Side-chain preferences of an antibody Fv against an alphaproteobacterial transcriptional regulator

A helical glutamine, able both to donate and to accept hydrogen bonds, marked the site where two light-chain loops of an antibody Fv met the target, a transcriptional regulator from Alphaproteobacteria. All structures and binding effects described here were computed, and none was measured.

Target sequence: MVDSTELAEVAVEASKILKAIANPDRLQILCMLVQEEMNVTSLEHATGIPQPRLSQHLARLRKEGLVTNQRNAKEIRYSLSSSEAQEIIALLHRLYCAPE

Starting Fv: VH: DVQLQESGPSLVKPSQTLSLTCSVTGDSVDDGQWSWIRKFPGNRLEYMGYVYSNGRKYYNPSLKSRISITRDTSKNQYYLDLNSVTTEDTATYYCANNGGRYWGQGTLVTVSA VL: DIVLTQSPATLSVTPGNSVSLSCRASQSVLKRLHWYQQKSHESPRLLIKFASQRESGIPSRFSGSGSGTDFTLSINSVETEDFGMYFCQQGLGRNYTFGGGTKLEIK

Co-folded model of the target and the binder:
Amino acid sequence: MVDSTELAEVAVEASKILKAIANPDRLQILCMLVQEEMNVTSLEHATGIPQPRLSQHLARLRKEGLVTNQRNAKEIRYSLSSSEAQEIIALLHRLYCAPE
Amino acid sequence: DVQLQESGPSLVKPSQTLSLTCSVTGDSVDDGQWSWIRKFPGNRLEYMGYVYSNGRKYYNPSLKSRISITRDTSKNQYYLDLNSVTTEDTATYYCANNGGRYWGQGTLVTVSA
Amino acid sequence: DIVLTQSPATLSVTPGNSVSLSCRASQSVLKRLHWYQQKSHESPRLLIKFASQRESGIPSRFSGSGSGTDFTLSINSVETEDFGMYFCQQGLGRNYTFGGGTKLEIK
């Protein structure tokens, strides 16, 4: 049996992740990043989200702990770091993007 | 150019705690994901667990009651404690960063009476 | 747990020939499948990340492909330094697992 205090705490954390994901632009970004590391230029081409909106979304996702970046010599590359977000995006990918 | 180096005992007796240190240079353990991985005789690799920059941890369920991974950001080190070891814990132990780009040299730990 | 099955367990090849190593996952890992090489007396070395992204400094004769459950590491024109163990690893979610490995050896 789950303690009622425990359930409330889990619900707060899960809600933060869902709110960060619940945006069509951010969802497209996360669908790309679950499958590969990408720099901003590649993300812009893949998603069609123009600057400065793309960078604003990435900043939001980084602040929420869903993506990380790292400097790789001459570029900054992003990846989907939250294991919870990875699982949610994988589920959505299976439900909406799976081939017939 | 991140470098990781394992240190600790090479021989541990059954029922004792195996304690290892990973010393990191070229990056901060306060950033990213820092892992312990072991390779058994016969070339089987097992991901033991990791700690994130925000303090969150994951432990392999097969080890969850016996394993602890901690870090000391002032020394730029992170640690493995594996309790109640048996001869089945004999393995080469590696520390590695979360991307798997950098691994330590590995340290062989033998568990025997 | 997501089980990764690597085949063959051992692959004998004459230098200069090309080979393919297989990794099959028990459930979809999307493209979050990574390949490592481990030579005798060395630590594992990341070759390919995200199924197909070659790590910096890795020779172009190494390539990866696949998504979902079926993945392949290809080595075009094997060189003598390529002999050793090859492992796949899945990184979807928090419960990371490795395949059993393929030993690449001289024929």

Binder residues are marked HC (heavy chain) or LC (light chain) and numbered sequentially along each chain; unmarked residues belong to the target. Besides the glutamine, Gln86, the site included nonpolar Val34 and Ala90, an acidic loop at Glu36 and Glu37, and helical Ser83, Glu84 and Glu87.

1. LC Lys31→Arg, in CDR-L1, was predicted to strengthen binding. Lysine had rested against Gln35, and arginine kept that contact while adding a hydrogen bond through its own backbone. An unfavorable approach of LC Lys49 to the similarly charged Arg77 also disappeared. Both changes may have helped, and the variant became the running best.

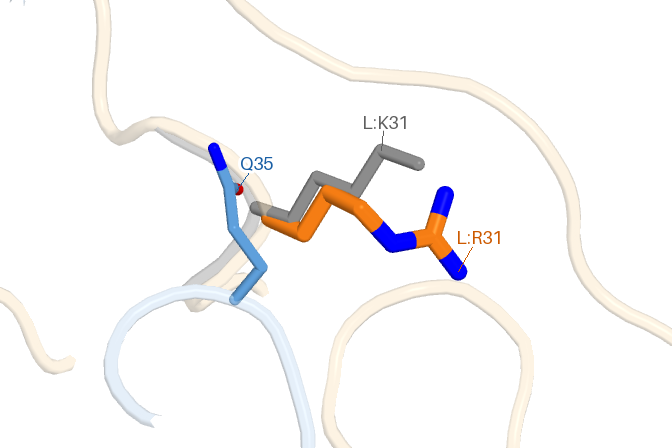
LC Lys31→Arg beside Gln35, with the old side chain gray, the new one orange and the target blue. These views use one predicted model apiece and draw its polar contacts as dashes; the text goes by what most predictions agree on, which may be fewer bonds.

2. Together, HC Tyr52→Ser in CDR-H2 and LC Gly91→Ser and Gly93→Ala in CDR-L3 scored below the running best. HC position 52 lost its hydrogen bond to Ser83, and the backbone bond to Gln86 passed from LC position 93 to 91. The pose shifted, bringing new contacts but breaking the bonds from LC Arg31 to Gln35 and from LC Arg32 to the Leu80 backbone. Replacing flexible glycines may have caused the shift, although no edit was isolated.

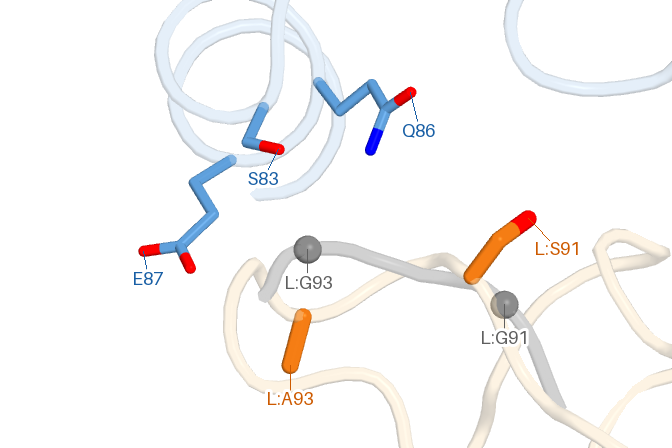
LC Gly93→Ala and Gly91→Ser with target Ser83, Gln86 and Glu87.

3. With LC Lys49→Gly in the framework, LC Gln53→Asp in CDR-L2 and LC Arg94→Asp in CDR-L3, computed binding went down. The lysine's salt bridge to Glu37 and the arginine's to Glu87 were lost, as were the glutamine's hydrogen bonds to Glu36 and the Glu37 backbone. The aspartates lay near Glu36 and Glu84, so repulsion probably compounded these losses.

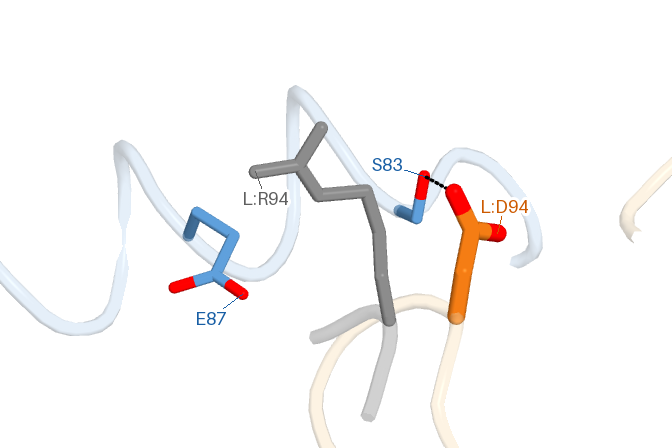
LC Arg94→Asp with target Ser83 and Glu87.

4. LC Arg32→Tyr, in CDR-L1, was predicted to weaken binding greatly. Arginine had hydrogen-bonded to the backbone of Val34 and Leu80 while lying against Val34 and Gln86. The variant could not be placed reliably on the target. A guanidinium group can reach several backbone carbonyls at once, which the rigid phenol presumably could not imitate.

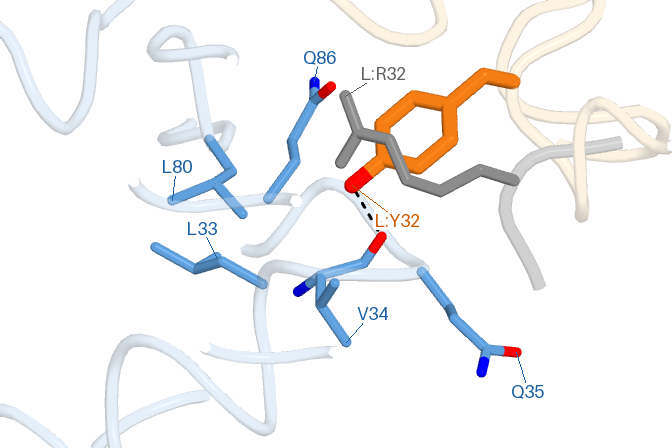
LC Arg32→Tyr among target Leu33, Val34, Gln35, Leu80 and Gln86.

5. Pairing HC Gln33→Glu in CDR-H1 with HC Tyr52→Asn left computed binding about level. Glutamate grazed Ser81, whereas glutamine had made no lasting contact, and asparagine gave up the tyrosine's hydrogen bond to Ser83. The effects were perhaps small or offsetting, and the running best was retained.

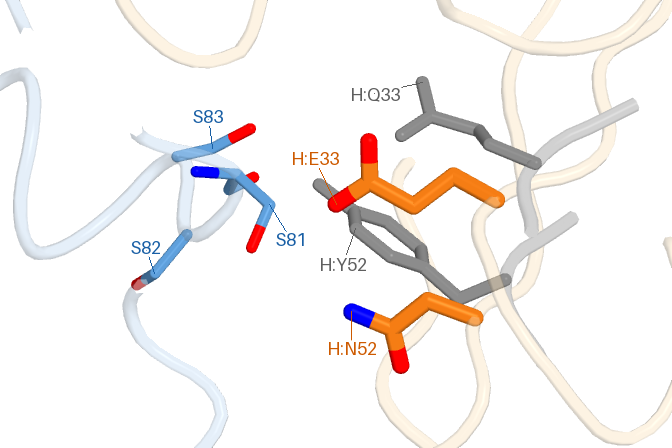
HC Tyr52→Asn and Gln33→Glu near target Ser81, Ser82 and Ser83.

6. LC Phe50→Val, in CDR-L2, made the Fv far less likely to bind, by the model. The ring had lain across Gln35, Glu36 and Glu37, and without it no dependable complex emerged. Valine is also nonpolar, but it was probably too short to cover this stretch.

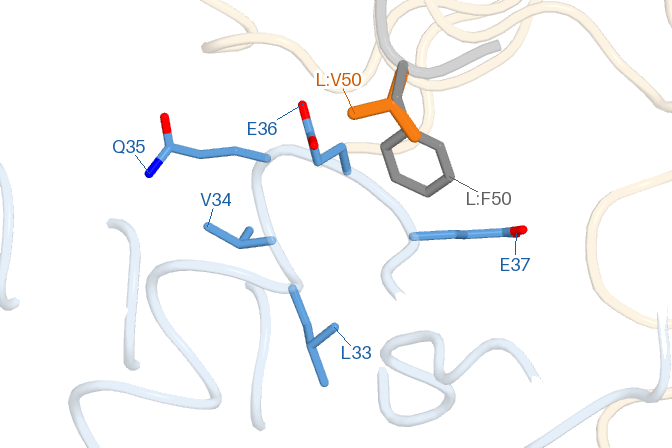
LC Phe50→Val beside the target segment from Leu33 to Glu37.

7. HC Arg56→Val in CDR-H2, combined with LC Arg32→Val, scored far below the running best and left the binding mode uncertain. Valine could supply neither the HC arginine's salt bridge to Glu84 nor the LC arginine's bonds to the target backbone. Round 4 suggested that the LC edit might have sufficed, so the cost of the HC edit remained unknown.

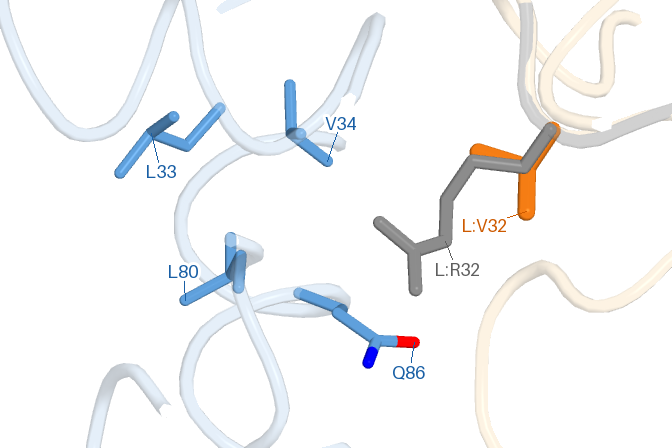
LC Arg32→Val, laid onto the earlier design's pose, with target Leu33, Val34, Leu80 and Gln86.

8. LC Leu30→Ile in CDR-L1 and LC Leu92→Ile in CDR-L3 were predicted to diminish binding sharply. LC Leu30 had touched Val34, Ala90 and His93, and LC Leu92 had touched Gln86 and Ala90. The variant had no trustworthy placement. Because isoleucine keeps leucine's size but branches nearer the backbone, shape seemed to matter at one or both positions.

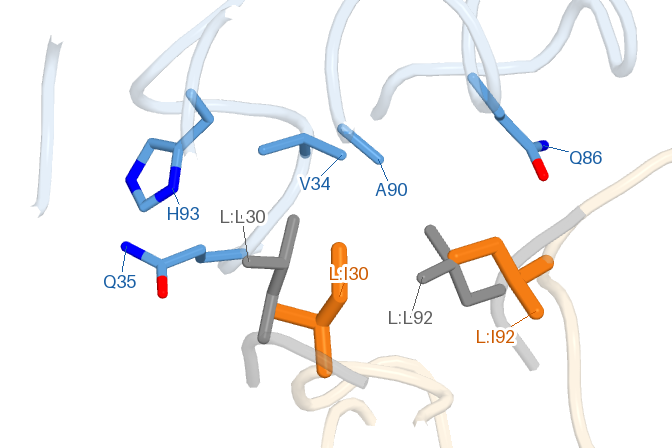
LC Leu30→Ile and Leu92→Ile with target Val34, Gln35, Gln86, Ala90 and His93.

9. After LC Arg31→Trp and LC Leu92→Glu, computed binding went down steeply, and the Fv's position became unclear. A bulky indole had replaced the arginine at Gln35, and a carboxylate had replaced the leucine against Gln86 and Ala90. Crowding or the burial of a charge could have been responsible.

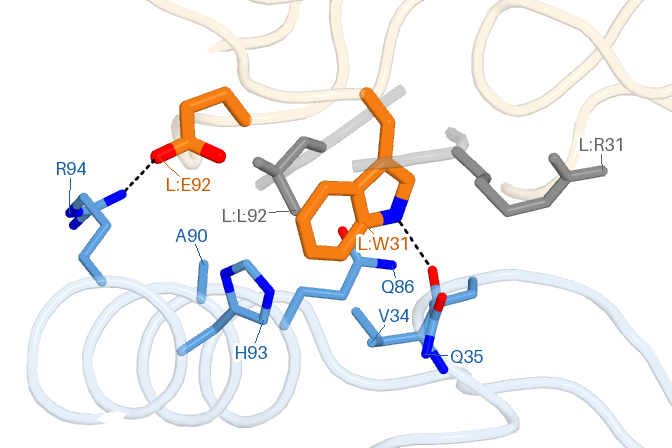
LC Leu92→Glu and Arg31→Trp with target Val34, Gln35, Gln86, Ala90, His93 and Arg94.

10. The variant carrying LC Arg32→Ser and LC Gln53→Leu was much less likely to bind, by the model, and yielded no reliable structure of the complex. Serine was probably too short to reach the backbone of Val34 and Leu80, and leucine's side chain could not reproduce the glutamine's hydrogen bonds to the acidic loop.

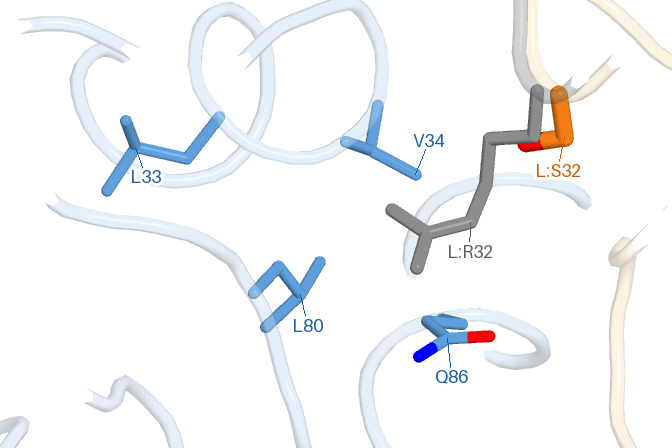
LC Arg32→Ser, superposed on the earlier design's pose, with target Leu33, Val34, Leu80 and Gln86.

11. HC Tyr52→Asn, LC Gly93→Leu and LC Arg94→Leu were together predicted to boost binding. LC position 93 exchanged a backbone bond to Gln86 for packing against Glu87. LC Leu94 stayed against Ser83 and met Glu87 through a backbone hydrogen bond in place of the salt bridge, while HC Asn52 lost the bond to Ser83 and only brushed Glu84. Elsewhere, HC Tyr50 settled against Ser83, and LC Arg32 gained bonds to Gln86 and the Leu33 backbone. These gains apparently outweighed the losses, which included the bond from LC Gln53 to Glu36. All three edits were carried forward, though none could be credited alone.

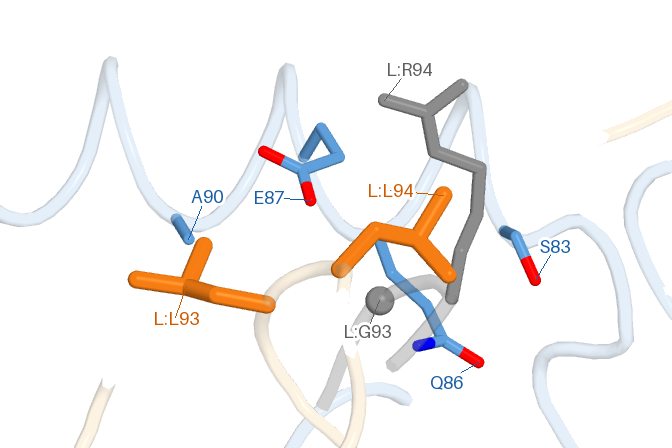
LC Arg94→Leu and Gly93→Leu with target Ser83, Gln86, Glu87 and Ala90.

12. LC Leu92→Trp with LC Leu93→Phe scored far below the new running best. The leucines had fitted against Ala90 and Glu87, respectively. The aromatic variant found no convincing position, perhaps because one or both rings were too large to lie along the helix.

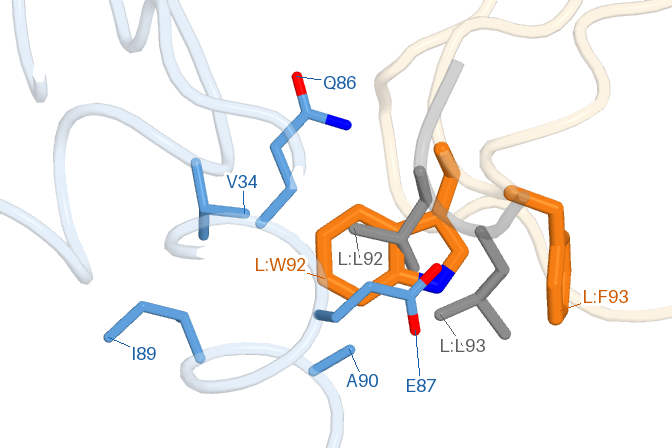
LC Leu92→Trp and Leu93→Phe with target Val34, Gln86, Glu87, Ile89 and Ala90.

13. HC Tyr50→Asp in CDR-H2 and LC Phe50→Asn were predicted to weaken binding. Aspartate lost the tyrosine's contact with Ser83 and its hydrogen bond to Glu84. Asparagine still reached Gln35 and Glu36, but not Glu37. LC Arg32 also lost its hold on the backbone of Leu33, Val34 and Leu80, suggesting that one or both rings had helped to seat it.

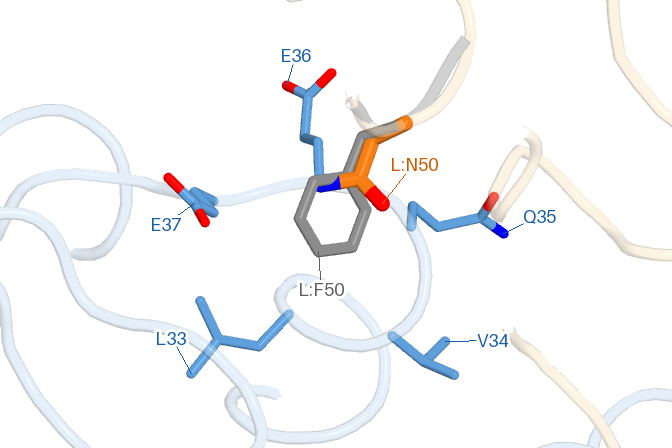
LC Phe50→Asn alongside target residues Leu33 to Glu37.

14. With HC Gln33→Glu and, in CDR-H2, HC Asn54→Ser, computed binding went up. HC Gln33 had by now formed a hydrogen bond to Ser83; glutamate bonded to both its side chain and its backbone, and lay against Ser82 and Ser83. HC position 54 made no persistent contact before or after, so the contacts pointed to the glutamate without proving its role. The same edit had accompanied no gain in round 5, which suggested that its surroundings mattered. Both edits entered the running best.

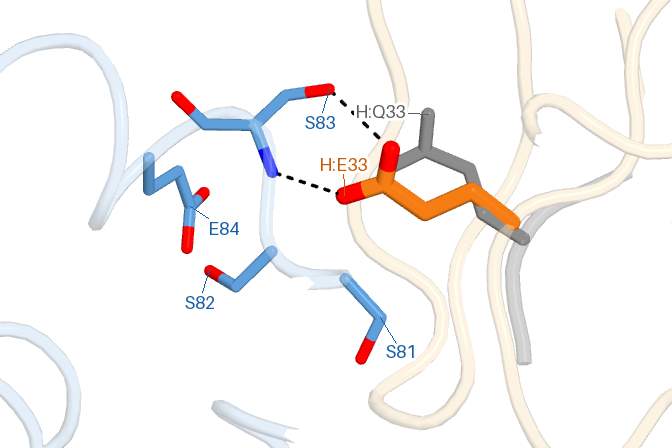
HC Gln33→Glu with target Ser81, Ser82, Ser83 and Glu84.

15. HC Tyr50→Phe was predicted to diminish binding. Either ring rested against Ser83, so the local contacts did not explain the cost of removing the hydroxyl. Farther away, LC Arg31 lost its bond to Gln35, LC Arg32 its bond to the Leu80 backbone, and LC Gln53 its packing against Glu37. The tyrosine was kept.

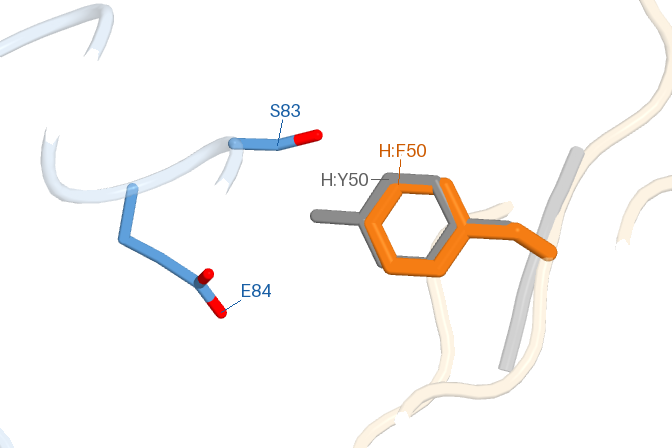
HC Tyr50→Phe with target Ser83 and Glu84.

The best design overall came from round 14. It carried HC Gln33→Glu, Tyr52→Asn and Asn54→Ser, with LC Lys31→Arg, Gly93→Leu and Arg94→Leu. It scored far above the starting Fv, and its interface was predicted with confidence.

Final Fv: VH: DVQLQESGPSLVKPSQTLSLTCSVTGDSVDDGEWSWIRKFPGNRLEYMGYVNSSGRKYYNPSLKSRISITRDTSKNQYYLDLNSVTTEDTATYYCANNGGRYWGQGTLVTVSA VL: DIVLTQSPATLSVTPGNSVSLSCRASQSVLRRLHWYQQKSHESPRLLIKFASQRESGIPSRFSGSGSGTDFTLSINSVETEDFGMYFCQQGLLLNYTFGGGTKLEIK

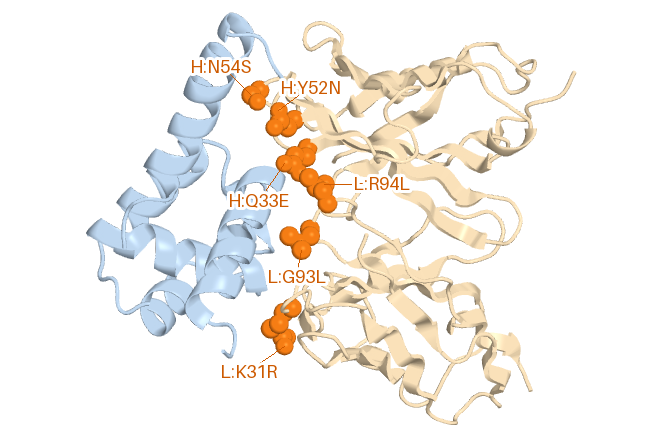
The final complex, with the target pale blue, the binder pale orange and side chains that differ from the start as orange spheres.

The predictions most clearly favored arginine at LC 32, bonded to the target backbone and Gln86, and phenylalanine at LC 50, spanning Gln35 to Glu37. They also preferred arginine to lysine at LC 31 and tyrosine to phenylalanine at HC 50. Grouped edits gave less direct support to leucines at LC 30 and 92 to 94 against the helices, glutamate at HC 33 beside Ser83, and basic or polar partners for the target's glutamates at LC Lys49, LC Gln53 and HC Arg56. The predictions disfavored replacing LC Arg32 or shrinking LC Phe50, along with combinations that put aspartate near those glutamates or exchanged the packing leucines for β-branched, charged or large aromatic side chains.